The starting design is an 82-residue minibinder directed against citrate lyase holo-[acyl-carrier protein] synthase from Anaeromyxobacter.

Target sequence: MAPSSTPYEESKGSILAARDARQAEMDRHLGAGALVLAVSLGIPGAEKTPPGAVALFAWAVGQVLEAFPGARLLHSCSDALGPFALFAAPASPAEAKARCVGIEASCPAARLVDLDVYSPRGASIDRASLQLPPRTCLCCEQPARECICLGRHGFPEIVARARALLAGLGS

Starting binder sequence: MRFNNPETKEKYEKALEIAKKKLREKFPELSEEDVEIFASQVAYILANLGKVSEEDIERFLSLFPSAEELFLRGDFFINQLD

Computed backbone of the complex, before any changes:
């Protein structure tokens, strides 16, 4: 008899497929002479599109279009990791990263938004290259990388914080 | 996977073999295919954090009660590295 898939095995397969599809779409656009912005959400927990996530993503896309006049949509989808979009934008890499960091800091729920910047040559632009402080933790005032290293917050706490941030978006 | 820093890629490659060893030890039920996938995720996260010693990897894995939870949380942790 053929073995059946478990719910975990089906979720793993769909997440892996989403990772691969996103990377393939990025590869079609990166390094082709345009500055590329990737818009996604960093949702903790197994449910990657909880209530409020679609509204938050729509808000984030609106912020990108406002901050980058002349941005062009290259790709948009929803997959096992949630909503995703790519834009080409007319800005220098440093300007683009600074604007994206500003959007991510502009309201509490924006902490769940992930705006990635890629140079016209396809290089990822990070906060450190602009001498900006690292991303703060979802749950406290410390750097996120420090909280990950120390295991400062359990996953139920992290998920609850994310859900509270999403709920606050509608208030 | 994208590495913009050759030193981070080198750390990843070093951490990958340690992560495979530690995953087999902690989660003996994993298939070798899953060991490869999960070790790549762990090594990527820890290389970007600069935490690639055997003790660092063991400590990170101790945060997860199951391999399933490790896999499902990985994308969140990767998102936090930017």
């Amino acid at each position: 008899m053929a073995p059946s898939s478990t719910p975990y095995e089906e979720s793993k397969g769909s997440i892996l497929a989403a990772r691969d599809a996103r990377q393939a779409e990025m590869d079609r656009h990166l390094g082709a002479g345009a500055l590329v912005l990737a818009v996604s959400l960093g949702i903790p927990g197994a449910e990657k599109t909880p209530p409020g996530a679609v509204a938050l993503f729509a808000w984030a896309v609106g912020q990108v279009l406002e901050a980058f006049p002349g941005a062009r949509l290259l790709h948009s989808c929803s997959d096992a990791l949630g909503p995703f979009a790519l834009f080409a934008a007319p800005a220098s890499p440093a300007e683009a990263k600074a604007r994206c960091v500003g959007i991510e800091a502009s309201c509490p729920a924006a902490r769940l938004v992930d705006l990635d910047v890629y140079s016209p040559r396809g290089a990822s632009i990070d906060r450190a290259s602009l001498q900006l402080p690292p991303r703060t933790c979802l749950c406290c005032e410390q750097p996120a990388r420090e909280c990950i290293c120390l295991g400062r917050h359990g996953f139920p706490e992290i998920v609850a914080r994310a859900r509270a941030l999403l709920a606050g978006l509608g208030s | 996977m994208r590495f913009n820093n050759p030193e981070t890629k080198e750390k990843y490659e070093k951490a990958l073999e340690i992560a495979k060893k530690k995953l087999r030890e902690k989660f003996p039920e994993l298939s070798e295919e899953d060991v490869e996938i999960f070790a790549s995720q762990v090594a990527y996260i820890l290389a970007n954090l600069g935490k690639v010693s055997e003790e660092d990897i063991e400590r990170f894995l101790s945060l997860f009660p199951s391999a399933e939870e490790l896999f499902l949380r990985g994308d969140f942790f990767i998102n936090q590295l930017d």

The binder engages mainly through helix 4. Its Phe71 rests against the target helix bearing Lys12, Ile15 and Leu16, its Phe76 meets the loop around target Pro44, and its Asp75 forms a salt bridge with target Arg19. Helices 2 and 3 add flanking contacts.

All structures and binding effects described here come from computation rather than measurement. Each trial modifies the baseline, the best design so far, and its substitutions are kept only if predicted binding improves.

## Trial 1: Q80Y

Binder Gln80, in helix 4, hydrogen-bonds to target Arg111. Adding Q80Y is predicted to weaken binding. The tyrosine lies against target Arg111, Cys137, Leu138, Ala144 and Ile148 and bonds to the Leu138 backbone. This extra surface may not repay the lost hydrogen bond to the arginine.

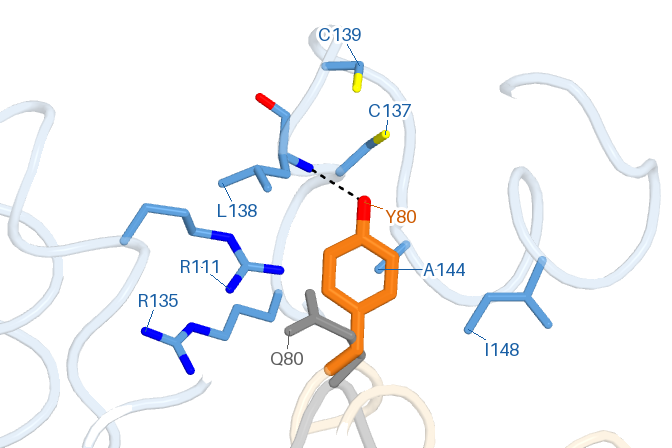
Q80Y near target Arg111, Leu138 and Ile148, with the old side chain in gray, the new one in orange and target residues in blue. Each close-up shows one of several predicted models, with close polar atoms joined by dashes; a bond that most other predictions lack is treated as absent in the text.

## Trial 2: F38I, F64L and F71W

Binder Phe38, in helix 2, touches target Lys12, while binder Phe64, in a loop, has no lasting contact. Binder Phe71 covers target Lys12, Ile15, Leu16 and Arg19. For predicted binding, the combination is detrimental. Neither Ile38 nor Leu64 holds a contact, and Trp71 gains target Tyr8 but leaves Leu16 and Arg19. Poorer coverage of this helix is a plausible cause, although no single substitution can be blamed.

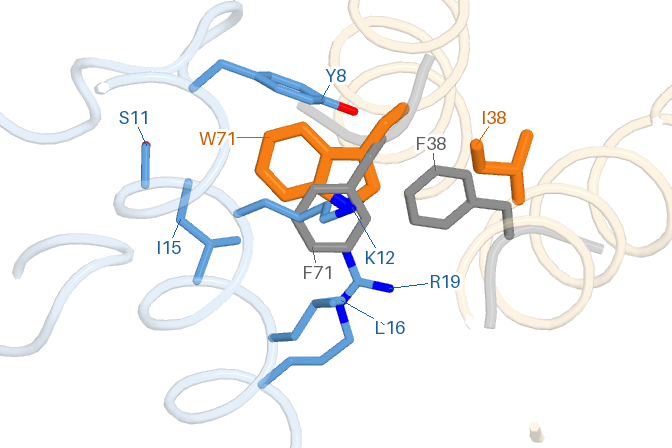
F71W and F38I beside target Tyr8, Lys12, Ile15 and Leu16.

## Trial 3: F71A

F71A removes the binder ring that spans target Lys12, Ile15, Leu16 and Arg19. The computed outcome is a loss of engagement. Alanine reaches only target Tyr8 and Lys12, probably leaving the hydrophobic Ile15 and Leu16 without an adequate partner.

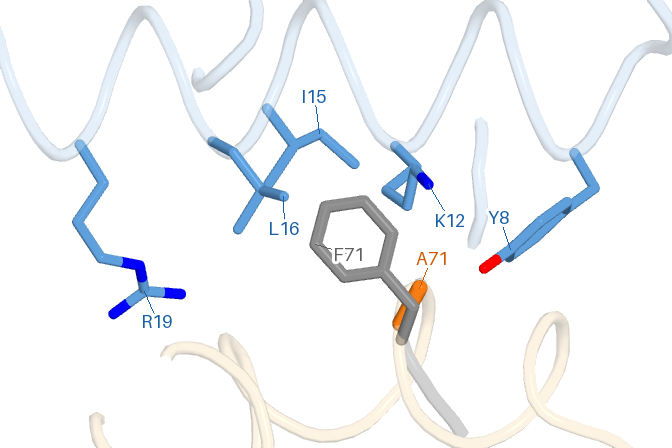
F71A with target Tyr8, Lys12, Ile15, Leu16 and Arg19.

## Trial 4: D75N, F76Y and D82N

Binder Asp75 pairs with target Arg19, and binder Phe76 contacts target Gly42, Pro44, Leu138 and Ile158. The binder's terminal Asp82 bonds to target Arg127 through backbone but lies near acidic side chains. Together, the substitutions are expected to make binding weaker. Asn75 only grazes Arg19, Tyr76 loses Gly42, and Asn82 hydrogen-bonds to target Asp116. The broken salt bridge may outweigh any relief of terminal repulsion, but the effects are not separated.

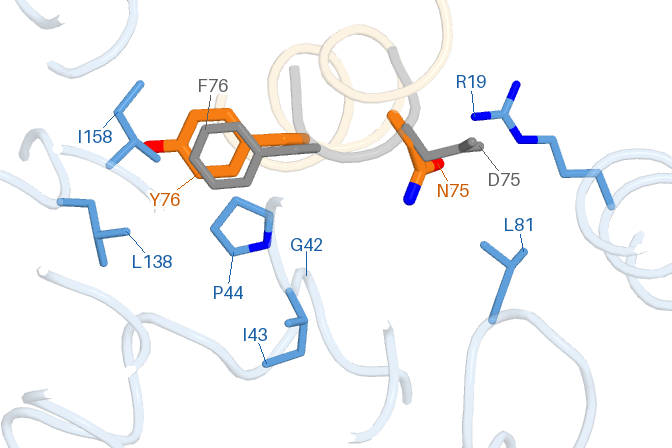
F76Y and D75N near target Arg19, Gly42, Pro44 and Ile158.

## Trial 5: F77Y

Binder Phe77, in helix 4, sits against target Ile148 and Phe155. As far as modelled binding goes, F77Y is beneficial, and it enters the baseline. Tyrosine keeps Ile148, loses Phe155 and makes no new hydrogen bond to the target, so the contacts do not explain the gain.

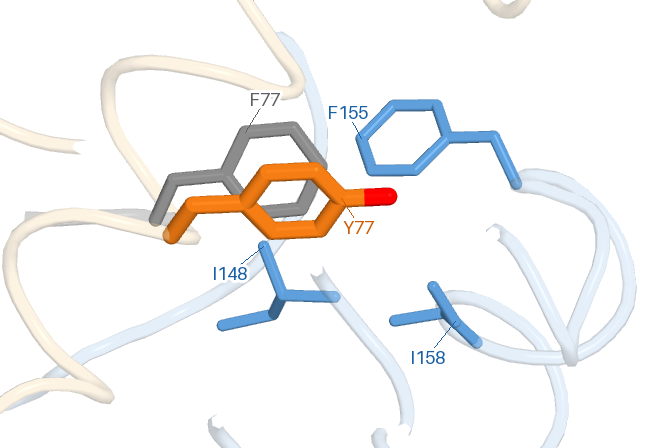
F77Y beside target Ile148, Phe155 and Ile158.

## Trial 6: L72Y

In the baseline, Leu72 of binder helix 4 touches target Ala46 and Phe155. The predicted outcome of L72Y is an improvement, and it is carried forward. Tyrosine preserves those contacts, extends to target Tyr8 and Gly45, and hydrogen-bonds to target Ser11. The longer side chain appears to fill available space while giving its hydroxyl a polar partner.

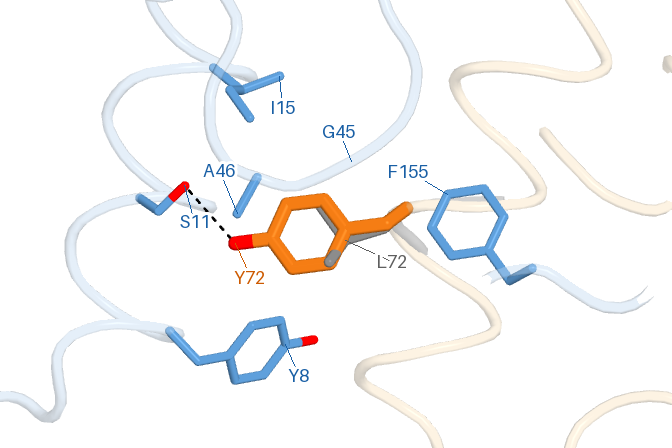
L72Y among target Tyr8, Ser11, Gly45, Ala46 and Phe155.

## Trial 7: F76W

Binder Phe76 occupies the site formed by target Gly42, Pro44, Leu138 and Ile158. Introducing F76W should leave predicted binding about the same. Tryptophan retains these partners and adds target Ile43 and a hydrogen bond to the Gly42 backbone. The site evidently accommodates a larger aromatic without rewarding it, and Phe76 stays.

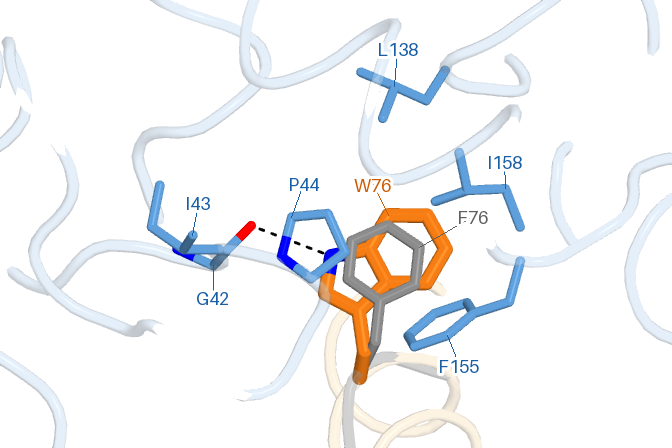
F76W with target Gly42, Ile43, Pro44, Leu138 and Ile158.

## Trial 8: Y77R

Binder Tyr77 rests on target Ile148. For computed binding, Y77R is strongly detrimental. Arginine leaves Ile148 and only brushes target Leu41. A flexible, charged side chain is probably a poor replacement for an aromatic ring on this hydrophobic surface.

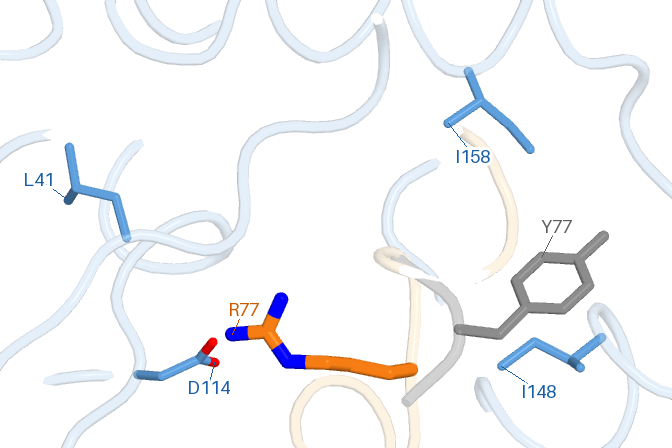
Y77R near target Leu41, Asp114 and Ile148.

## Trial 9: D34Y, L49Y and D75W

In binder helix 2, Asp34 pairs with target Lys12, and Leu49 touches target Arg145 and Cys149. Binder Asp75 now pairs with both Arg19 and Lys48 of the target. The modelled result of the combination is a loss of engagement. On the target, Tyr34 contacts Lys12 and Leu16, Tyr49 contacts Glu146 and Cys149, and Trp75 contacts Arg19 and Leu81. Aromatic packing may not compensate for the missing salt bridges, though individual contributions are unresolved.

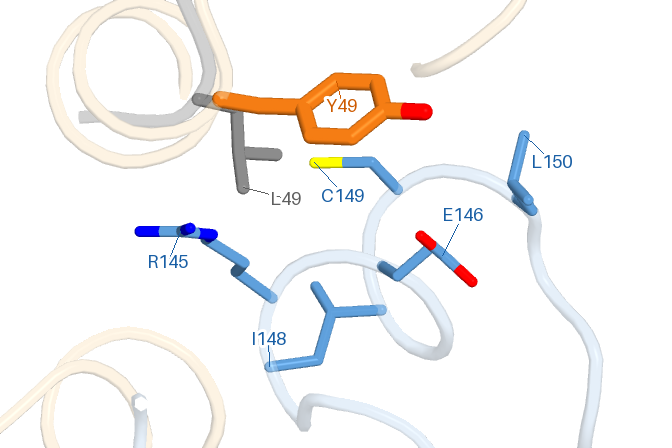
L49Y beside target Arg145, Glu146 and Cys149.

## Trial 10: F71E

Binder Phe71 now lies across target Tyr8, Lys12, Ile15 and Leu16. Adding F71E is predicted to make binding much weaker. Glutamate stays against Ile15 and Leu16 and is modelled with hydrogen bonds to the nearby target backbone, but binder Tyr72 loses target Tyr8 and Ser11. Placing a carboxylate on a hydrophobic patch is likely to be costly.

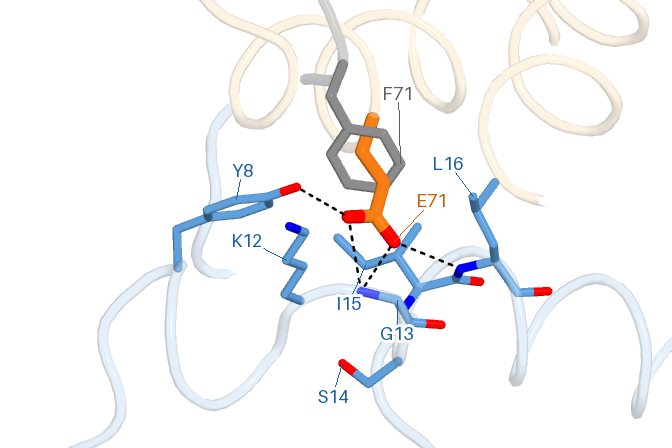
F71E with target Lys12, Gly13, Ile15 and Leu16.

## Trial 11: F71M

F71M replaces the binder ring on target Tyr8, Lys12, Ile15 and Leu16 with a flexible, nonpolar chain. For predicted binding, it is highly detrimental. Methionine touches target Tyr8, Ser11 and Lys12 but abandons Ile15 and Leu16, while binder Tyr72 loses target Tyr8 and Phe155. Hydrophobicity alone seems insufficient, suggesting that the shape of the phenyl ring matters.

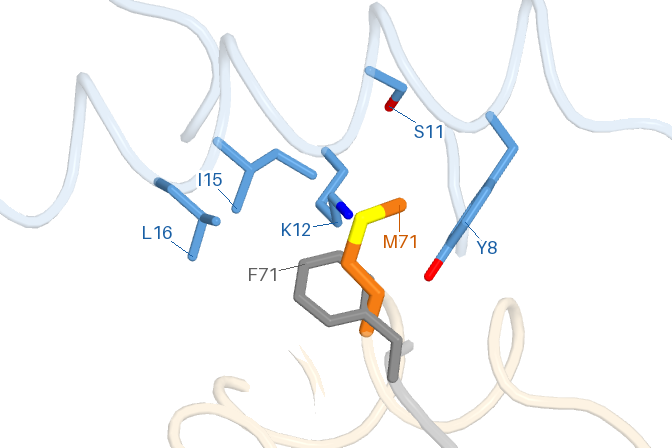
F71M with target Tyr8, Ser11, Lys12, Ile15 and Leu16.

## Trial 12: F76M

Binder Phe76 fits against target Gly42, Pro44, Leu138 and Ile158. The computed outcome of F76M is a large loss of engagement. Of these partners, methionine keeps only Pro44 and Ile158. Since tryptophan is tolerated, the site probably needs a broad aromatic face.

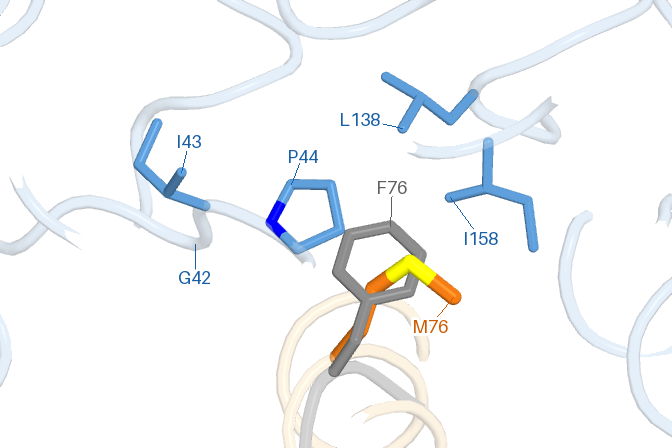
F76M near target Gly42, Pro44, Leu138 and Ile158.

## Trial 13: R59Y, R73A and Q80E

Binder Arg59, in helix 3, has no persistent target contact. In binder helix 4, Arg73 touches target Phe155, and Gln80 hydrogen-bonds to target Arg111. Adding these substitutions is expected to make binding tighter, and all three join the baseline.

Tyr59 bonds to the backbone of target Leu150, and Ala73 still touches Phe155. Glu80 forms a salt bridge with Arg111, despite lying near target Asp114. The new polar interactions may help, as may removing positive charge opposite an arginine-rich surface, but the credit cannot be divided.

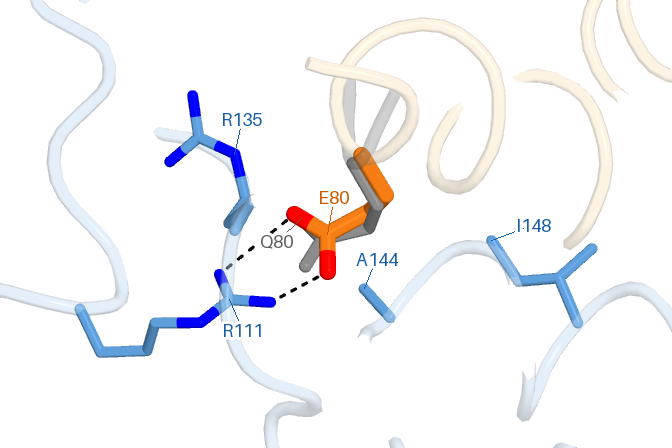
Q80E near target Arg111, Arg135 and Ile148.

## Trial 14: L81V

Binder Leu81, at the end of helix 4, makes only glancing contact with target Arg145 and Ile148. As far as predicted binding goes, L81V is neutral and is not kept. Valine is equally peripheral, which probably explains the indifference.

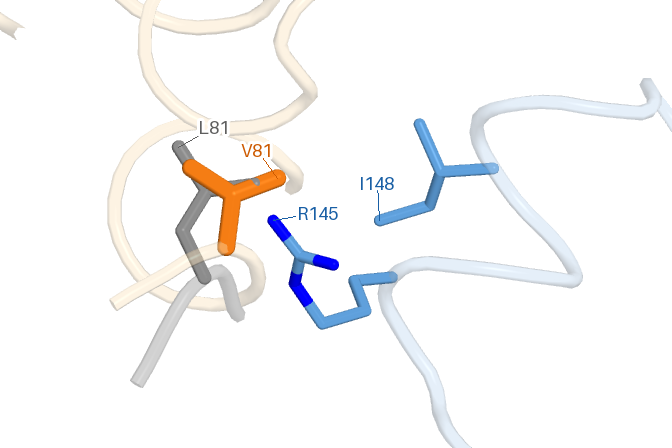
L81V beside target Arg145 and Ile148.

## Trial 15: F76G

Binder Phe76 now contacts target Gly42, Pro44, Phe155 and Ile158. The modelled outcome of F76G is a severe loss of engagement. Glycine makes no sustained contact, and neighboring binder Tyr77 loses target Ile158. The vacated site is the likely cause, and glycine may also destabilize the helix.

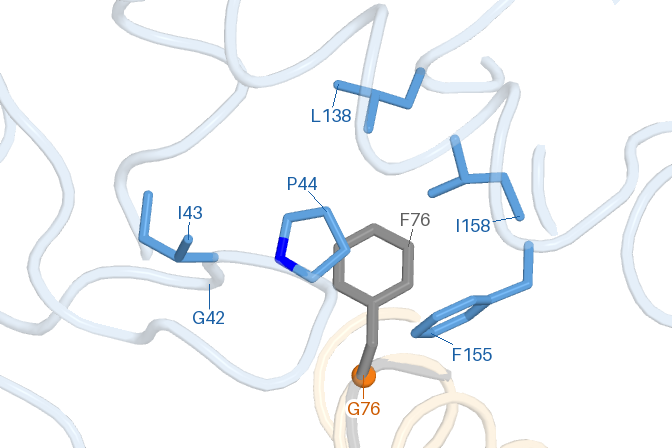
F76G with target Gly42, Pro44, Phe155 and Ile158.

## Trial 16: L49H

Binder Leu49 lies against target Arg145 and Cys149. Introducing L49H should make little difference to predicted binding, so the baseline stands. Histidine keeps Cys149 and trades Arg145 for a hydrogen bond with target Glu146, while binder Lys51 loses Cys149. These changes may roughly cancel.

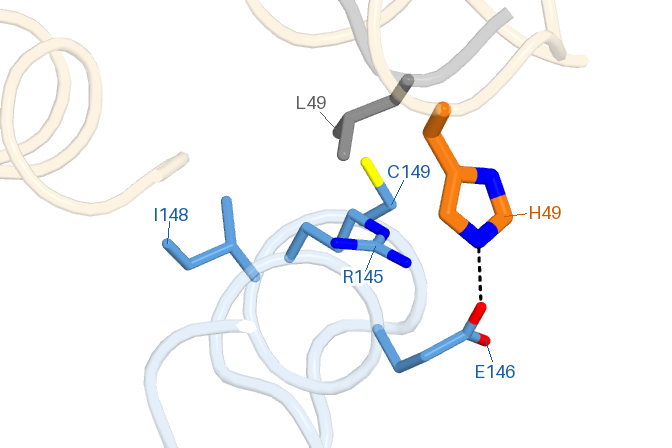
L49H near target Arg145, Glu146 and Cys149.

## Trial 17: F60H

Binder Phe60, in helix 3, only skims target Ile148. For computed binding, F60H is neutral and is not retained. Histidine makes the same marginal contact, suggesting that the interface depends little on this position.

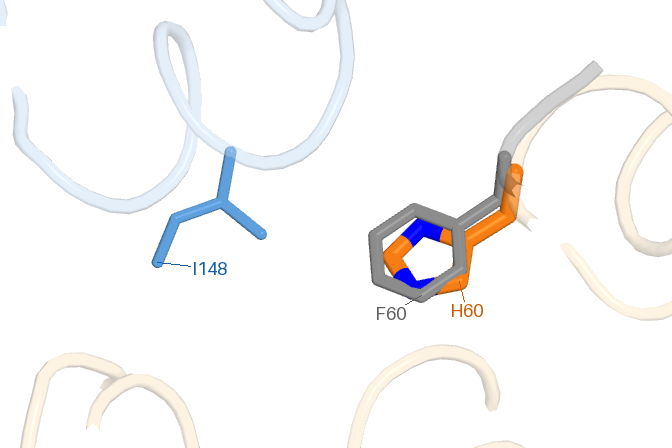
F60H beside target Ile148.

## Final design and target preferences

The best design is that of trial 13, carrying R59Y, L72Y, R73A, F77Y and Q80E. It is predicted to bind far better than the starting design, and its interface is modelled with confidence.

Final binder sequence: MRFNNPETKEKYEKALEIAKKKLREKFPELSEEDVEIFASQVAYILANLGKVSEEDIEYFLSLFPSAEELFYAGDFYINELD

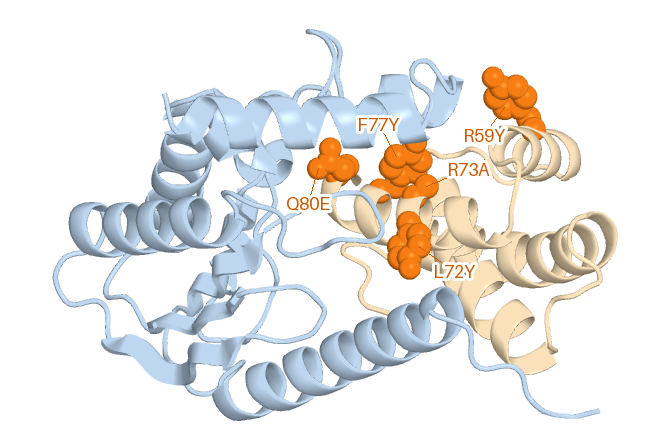
The final complex, with the target in pale blue, the binder in pale orange and side chains that differ from the start as orange spheres.

The predictions favor an aromatic core on binder helix 4. Position 71 prefers phenylalanine against target Ile15 and Leu16, and position 72 prefers a tyrosine that reaches target Tyr8 and Ser11. Position 76 takes phenylalanine or tryptophan beside target Pro44 and Ile158, and position 77 favors tyrosine on target Ile148.

Around this core, the favored design sets acidic side chains against basic ones: binder Asp34 with target Lys12, Asp75 with target Arg19 and Lys48, and Glu80 with target Arg111. Support for these pairs, and for binder Tyr59 and Ala73, comes from combined substitutions. Binder positions 49, 60 and 81 each tolerate a modest change.

The predictions argue against alanine, methionine or glutamate at binder position 71, methionine or glycine at 76, arginine at 77 and tyrosine at 80. Additional contacts alone do not ensure better predicted binding, particularly where a bulky ring displaces a polar partner of the target's basic residues.